Redesigning a minibinder against an RNA-binding PUA-like domain

The target is the RNA-binding PUA-like domain of an rRNA small subunit methyltransferase F from an unclassified Candidatus Bipolaricaulota bacterium.

Target sequence: MRSSGAWGEVALGYLRERFGIEELPGKVIERARGLWLAAADFLPEGVKIHSVGVRVFYLHDRGLKPASFGLSLLGKAIAKNKVEVKLEELEKLLLGQTVKKPGAPEGYVALVYRGDVIGCGKVKGDELSAEISKARRRELLAALPWEKRAQRGAHHSSRTPSPVKWRKGL

The binder is an 86-residue minibinder.

Starting design: MLSEGRESERIVKIKNGKIITIEVYATNSLKEAEEILREYLDEESFEKLKKVVEKLSRKGALKFHIKVVRDSSGKLEIEVFLDEKE

The predicted pose of the binder on its target:
């Protein structure tokens, strides 16, 4: 069992080198085969709440795998190894397909859609895949019809055929 | 309470002459997480934690890992960890 200080150095080292993150807004705790970012910040007198934390890494025998939720939380602090995807590419990734991204950096990347980090991706050769959970992919897929409508510039009146002129005297 | 469908594990240890009880919970339900935490927190502490959880939940569907450590002297420590729902 490694102390939280040692894991903090490992996690920050990875995040600095891979994602350009200079510091973390909390401490790192190892548990349940993961590294977790904990905010230690509200402790009313007489009751001890030690931490609220989120997973930032999965611990594998081979090394660290960035957690999608953790990357999305770190979002705007990420400065390196971001891969932007278009709507059509995002749809394929969320369905479990790969997309071609020549020139993308090999390994784990931050997936970006319209400026938002949406999760972890993985580049192998020129192929990009999503490392986003099935539950989160389902959520994002459910949002695609709204996003496609917004991308085409559609206005809501085409989906609501009657205008609001039914009130008299207006 | 075993009837609410939450996963729990209880571990009892003796350390430095004290009995330490560790309860670990996992749930995909915010409602169940709140029910667990209300067993241990006064209303003020619960509302503070709830605000933090709500802020974090805007980033995705959540799985809750809750660890409660109590010793025989009455010391209580609570850890709440949020994970991406599988």

Structures and binding changes alike come from a structure prediction model; nothing here is measured in the lab.

In the starting model, the binder lays its last strand alongside a target strand. Binder residues Ile78, Val80 and Leu82 make backbone hydrogen bonds to target residues His50, Ser51, Gly53 and Arg55. From the same strand, Phe81 sits among target Ile29, Arg31, Trp36 and Gly53, while Asp83 forms a salt bridge with target Arg55. The binder's tail runs past target Ser133 and Ala135. A binder helix adds Val52 against target Phe42 and Lys59 against target Phe69, which Leu62 also meets. Each design below is compared with the current lead, the best design up to that point.

1. The first design combines Ile78Ser and Phe81Leu. Both residues lie on the last strand: Ile78 pairs through its backbone with target His50, and Phe81 contacts target Ile29, Arg31, Trp36 and Gly53. The thing to know about Ile78Ser with Phe81Leu is that the pair is predicted to weaken the interaction with the target severely. The model no longer places the binder reliably, so there are no new contacts to read. Losing the aromatic ring beside target Trp36 may contribute. The starting design remains the current lead.

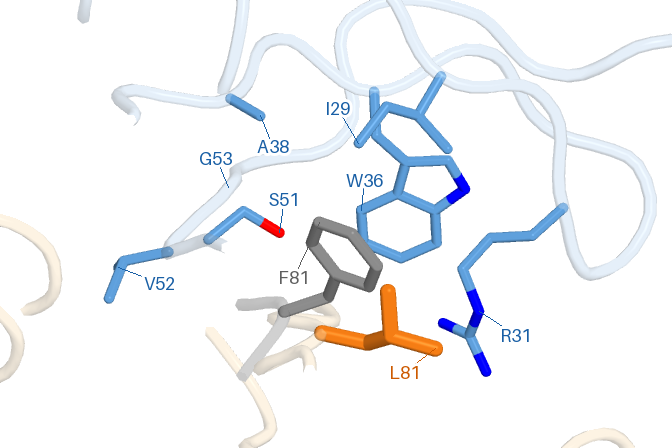
Phe81Leu laid onto the earlier design's pose, with the old side chain in gray, the new one in orange and target residues in blue, including Ile29, Arg31, Trp36 and Gly53. Dashes in these pictures mark polar contacts in a single prediction; the discussion ignores those that don't recur across predictions.

2. The next substitutions are Asp83Glu and Lys85Ala. Asp83 touches target Trp36 and Arg55, with a salt bridge to the arginine; Lys85 lies against target Ala135 and bonds to Ser133 through its backbone. According to the structural model, the two together increase binding to the target, and both are carried forward. Glu83 keeps the salt bridge and Ala85 the backbone bond. Binder Ala61 gains a backbone bond to target Glu139, while binder His65 loses target Trp36. Removing a lysine near target Lys134 and Arg136 may ease charge repulsion.

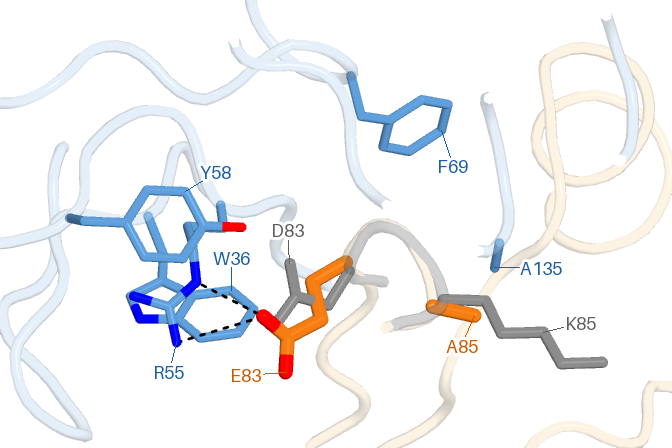
Asp83Glu and Lys85Ala, with target Trp36, Arg55, Tyr58, Phe69 and Ala135.

3. This design carries Ala61Asn and Ile78Tyr. Ala61, in a loop, makes the backbone bond to target Glu139; Ile78 rests on target Ile49 and pairs through its backbone with His50 and Ser51. Predicted binding affinity following the two substitutions turns out far lower, and neither is kept. The model finds no dependable placement for the binder. Tyrosine is much larger than isoleucine, so crowding at position 78 is a plausible cause, though Ala61Asn could share the blame.

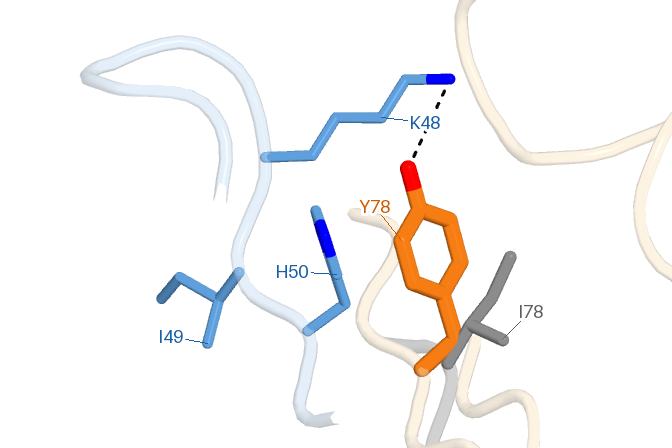
Ile78Tyr, with target Lys48, Ile49 and His50.

4. Here Leu49Met comes with Ala61Pro. Leu49, on the helix, touches target Ile49, and Ala61 still has its backbone bond to target Glu139. Against the target, the Leu49Met and Ala61Pro variant is predicted to perform better than the current lead and replaces it. Met49 now reaches target Pro44, Val47, Ile49 and Val52. Pro61 gives up the backbone bond but lies against target Ala135 and Arg136, and binder Leu56 gains target Phe69. The longer, flexible methionine probably covers more of the nonpolar surface.

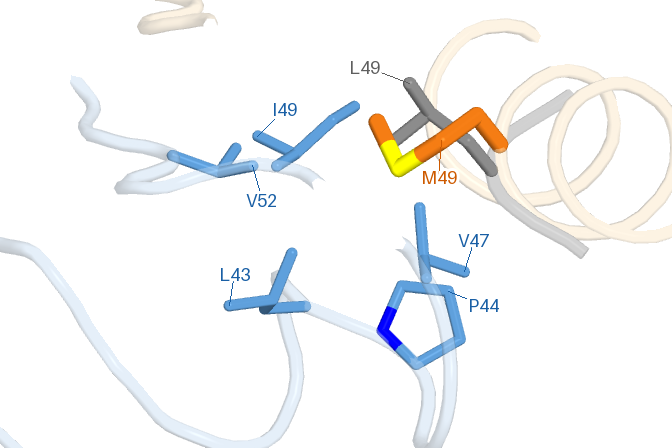
Leu49Met, with target Leu43, Pro44, Val47, Ile49 and Val52.

5. The substitutions are Glu84Pro and Ala85Glu, at the end of the last strand. Glu84 touches target Ser133, and Ala85 holds the same serine through a backbone hydrogen bond. Scored together, Glu84Pro and Ala85Glu give a predicted verdict of heavy loss, and the current lead stands. The binder's placement becomes unreliable. Proline has no backbone NH and fits poorly within a strand, which may disturb this edge; the effect of Ala85Glu cannot be separated.

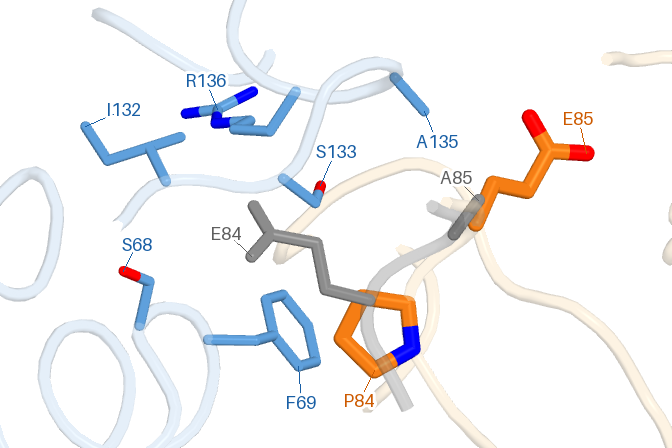
Glu84Pro and Ala85Glu, with target Ser68, Phe69, Ile132, Ser133, Ala135 and Arg136.

6. Lys59Ile is paired with Pro61Ile. Lys59 runs along target Phe69, Leu73 and Leu170, and Pro61 covers target Ala135 and Arg136. The thing to know about this pair is that it is predicted to weaken the interaction with the target by a wide margin; both substitutions are dropped. Ile59 keeps Phe69 and Leu73, loses Leu170 and gains a backbone bond to target Arg136. Ile61 touches target Ala135 and Glu139, and binder Glu84 now meets target Phe69. These modest shifts do not explain so large a drop.

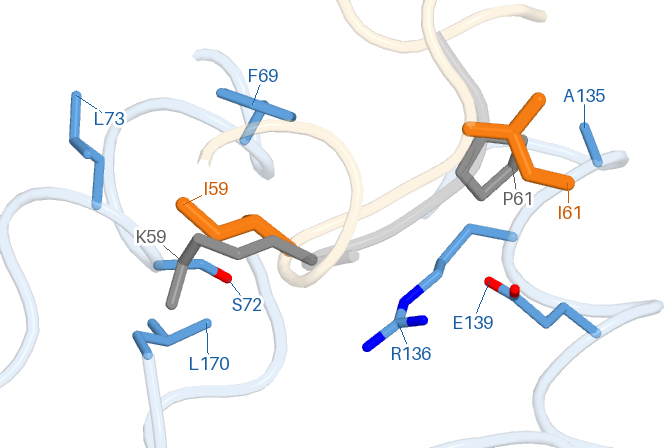
Lys59Ile and Pro61Ile, with target Phe69, Ser72, Leu73, Ala135, Arg136, Glu139 and Leu170.

7. This design has Lys48Ser and Leu62His. On the helix, Lys48 lies over target Pro44 and Val47, and its side chain hydrogen-bonds to the backbone of target Glu45. Leu62 touches target Phe69. According to the structural model, the two substitutions sharply decrease binding to the target, so the current lead is unchanged. Ser48 has no lasting contact, while His62 still meets Phe69. Binder Leu41 and Met49 move from target Ile49 to His50, and binder Ile78 loses its backbone bond to His50. Serine is probably too short to replace lysine's reach.

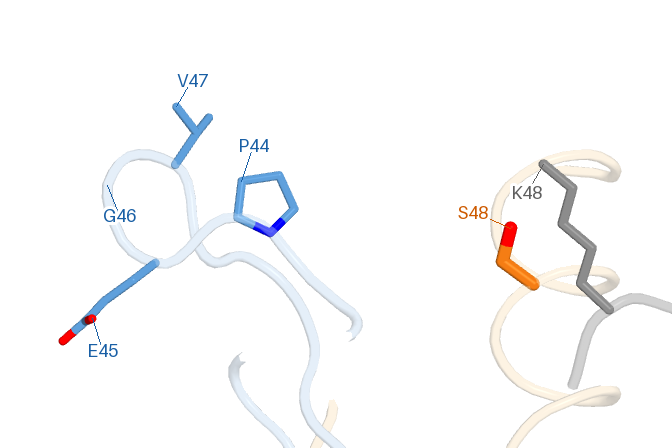
Lys48Ser, with target Pro44, Glu45, Gly46 and Val47.

8. Leu41Ile and Val80Thr are tried together. Leu41 rests on target Ile49; Val80 touches that residue too, and pairs through its backbone with target Ser51 and Gly53. Predicted binding affinity following these substitutions turns out much lower, and neither is carried forward. Thr80 keeps the backbone pairing and gains a hydrogen bond to target His50, while Ile41 also shifts to His50. Binder Met49 loses target Ile49, and Leu56 loses Phe69. Swapping a nonpolar methyl for a hydroxyl at position 80 may cost more than the new bond returns.

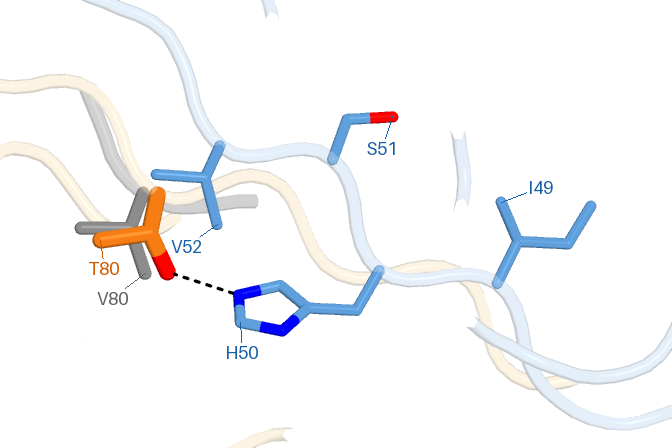
Val80Thr, with target Ile49, His50, Ser51 and Val52.

9. The helix now takes Leu56Val and Arg58Met. Leu56 touches target Phe69, whereas Arg58 only comes near target Lys165. Against the target, the Leu56Val and Arg58Met variant is predicted to perform worse than the current lead, which is retained. Val56 still meets Phe69, and Met58 stays at the margin near Lys165. Valine's smaller side chain may fill the space less well, but the contacts hardly change and do not settle the matter.

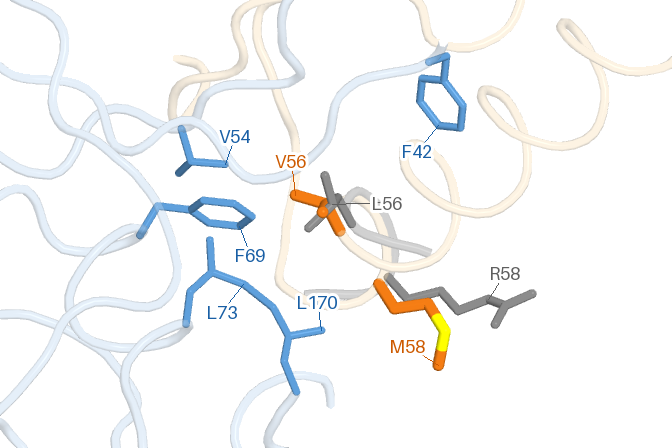
Leu56Val and Arg58Met, with target Phe42, Val54, Phe69, Leu73 and Leu170.

10. Arg58Asp joins Phe81Tyr. Arg58 has only its marginal approach to target Lys165, while Phe81 sits among target Ile29, Arg31, Trp36 and Gly53. Scored as a pair, Arg58Asp and Phe81Tyr earn a predicted verdict of neutral, and the current lead stays as it is. Asp58 forms a salt bridge with target Lys168. Tyr81 keeps Arg31, Trp36 and Gly53 but loses Ile29. Tyrosine preserves the aromatic ring, which may be why this change is tolerated.

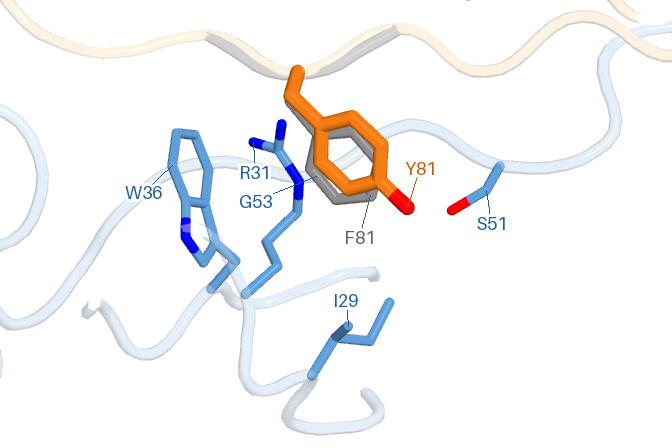
Phe81Tyr, with target Ile29, Arg31, Trp36, Ser51 and Gly53.

11. The substitutions are Lys59Leu and Leu62Ala. Lys59 again lies along target Phe69, Leu73 and Leu170, and Leu62 touches Phe69. The thing to know about Lys59Leu with Leu62Ala is that the pair is predicted to strengthen the interaction with the target. Both become part of the current lead. Leu59 contacts target Val54, Phe69, Ser72 and Leu73, and Ala62 still reaches Phe69. Binder Leu41 and Met49 exchange target Ile49 for His50, and Leu56 loses Phe69. A nonpolar side chain at position 59 likely suits this largely nonpolar patch better than a charged one.

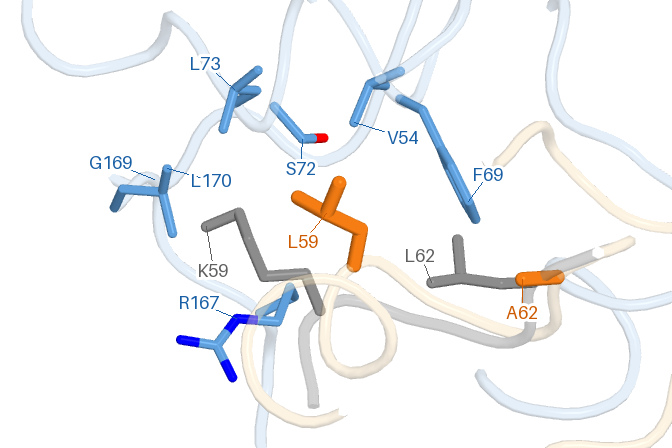
Lys59Leu and Leu62Ala, with target Val54, Phe69, Ser72, Leu73, Arg167, Gly169 and Leu170.

12. This design brings in Lys67Phe and Leu82Glu. Lys67 sits close to target Arg31, a like charge, and Leu82 pairs through its backbone with target Gly53 and Arg55. According to the structural model, the two substitutions decrease binding to the target, and both are left out. Phe67 finds no stable partner, Glu82 keeps both backbone partners, and binder Phe81 loses target Val52. The contacts offer little explanation, and removing the like charge brings no visible benefit.

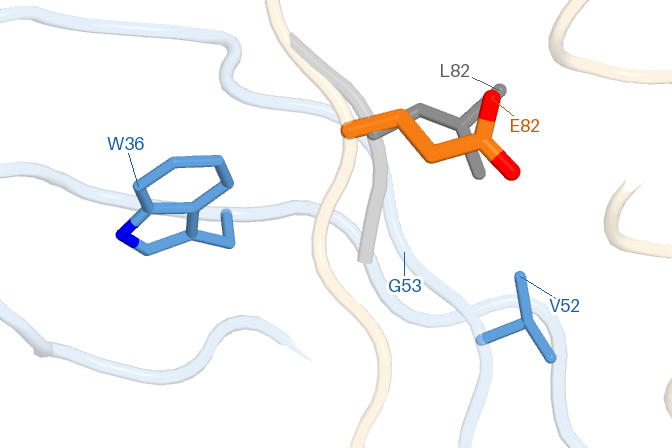
Leu82Glu, with target Trp36, Val52 and Gly53.

13. Leu76Val and Leu82Met come next. Leu76 lies at the fringe, near target Ile49 and His50, while Leu82 makes its backbone bonds to target Gly53 and Arg55. Predicted binding affinity following the pair turns out essentially unchanged, and the current lead is kept. Val76 stays near His50 only, and Met82 retains both backbone partners. Each substitution swaps one nonpolar side chain for another, consistent with a small effect.

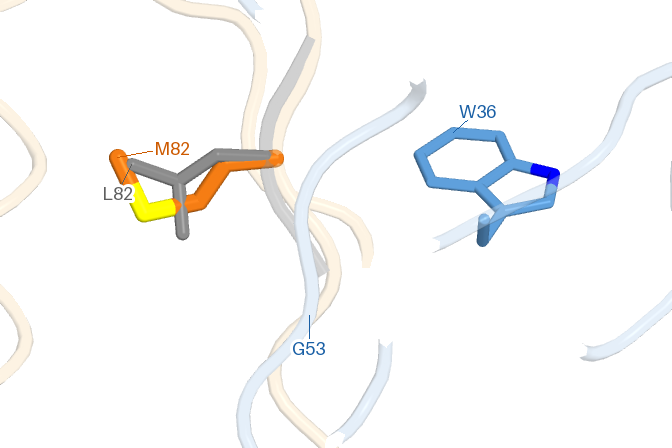
Leu82Met, with target Trp36 and Gly53.

14. Lys48Ala is combined with Val80Leu. Lys48 covers target Pro44 and Val47 and hydrogen-bonds to the backbone of Glu45; Val80 pairs with target Ser51 and Gly53. Against the target, the Lys48Ala and Val80Leu variant is predicted to perform worse than the current lead, which survives intact. Ala48 only grazes Pro44 and Val47, whereas Leu80 keeps its pairing and adds target Val52. Alanine cannot make lysine's side-chain hydrogen bond, a likely part of the cost.

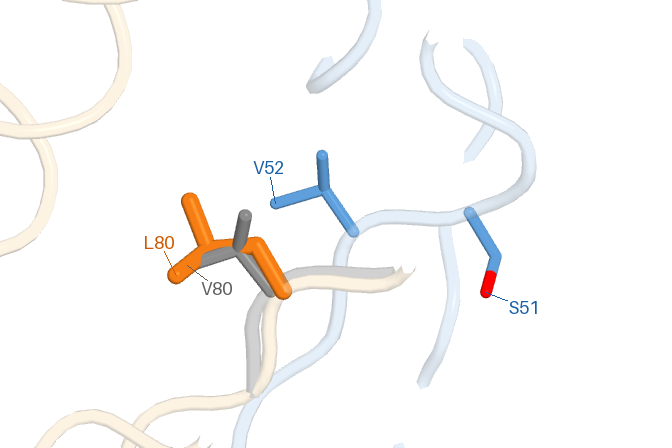
Val80Leu, with target Ser51 and Val52.

15. At the tail, Ala85Met accompanies Glu86Asp. Ala85 bonds through its backbone to target Ser133, and Glu86 pairs backbone to backbone with target Ala135. Scored together, Ala85Met and Glu86Asp receive a predicted verdict of neutral, so neither is adopted. Met85 keeps its bond and touches Ala135; Asp86 loses its pairing and hovers near target Lys134, Ala135 and Arg138. Binder Glu84 gains a hydrogen bond to the backbone of target Ser68, while Leu59 loses Val54. These gains and losses may offset one another.

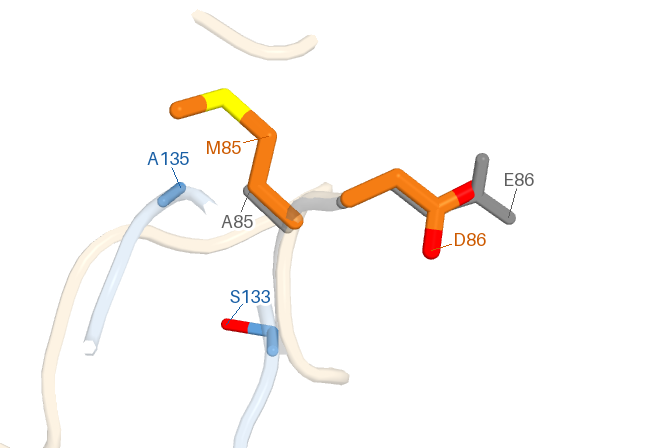
Glu86Asp and Ala85Met, with target Ser133 and Ala135.

16. Two neighbors change here, Leu82Tyr and Glu83Tyr. Leu82 holds target Gly53 and Arg55 through its backbone, and Glu83 touches target Trp36 and Arg55, with a salt bridge to the arginine. The thing to know about this pair is that it is predicted to weaken the interaction with the target badly, and the current lead is untouched. Tyr82 keeps Gly53, loses Arg55 and meets Phe69. Tyr83 bonds to target Arg31 and touches Ala32 and Trp36. Losing the negative charge opposite Arg55 probably matters.

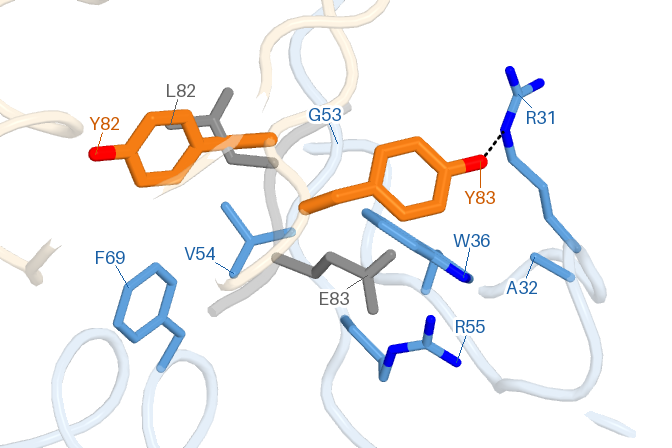
Glu83Tyr and Leu82Tyr, with target Arg31, Ala32, Trp36, Gly53, Val54, Arg55 and Phe69.

The best design overall is the one from paragraph 11. It carries Leu49Met, Lys59Leu, Ala61Pro, Leu62Ala, Asp83Glu and Lys85Ala, and is predicted to bind far better than the starting design.

Final design: MLSEGRESERIVKIKNGKIITIEVYATNSLKEAEEILREYLDEESFEKMKKVVEKLSRLGPAKFHIKVVRDSSGKLEIEVFLEEAE

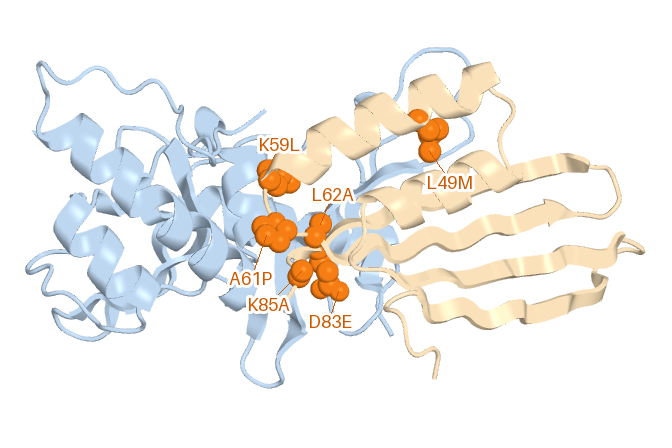
The whole final complex, with the target in pale blue, the binder in pale orange and the side chains that differ from the start as orange spheres.

What does this target want from a binder? The predictions favor a last strand that pairs with target residues 50 to 55. Within it, position 81 wants an aromatic ring near target Trp36: tyrosine holds level, while leucine appears in a failed pair. Position 83 wants an acid opposite target Arg55. Position 78 seems to want a mid-sized nonpolar side chain, since serine and tyrosine both appear in heavy losses. Valine remains the best choice seen at position 80, and position 82 tolerates methionine but not, in the pairs tried, glutamate or tyrosine.

On the helix, the predictions favor lysine at position 48, methionine at 49 and leucine at 56 and 59. The isoleucine tried at 59 came with a change at 61, so it is not ruled out. Proline at 61 and alanine at 62 belong to improved designs, without proof that either helps alone. At the tail, alanine at 85 serves well and methionine is tolerated, while proline at 84 is best avoided. Because every design changes two residues at once, these are preferences to test singly, not settled rules.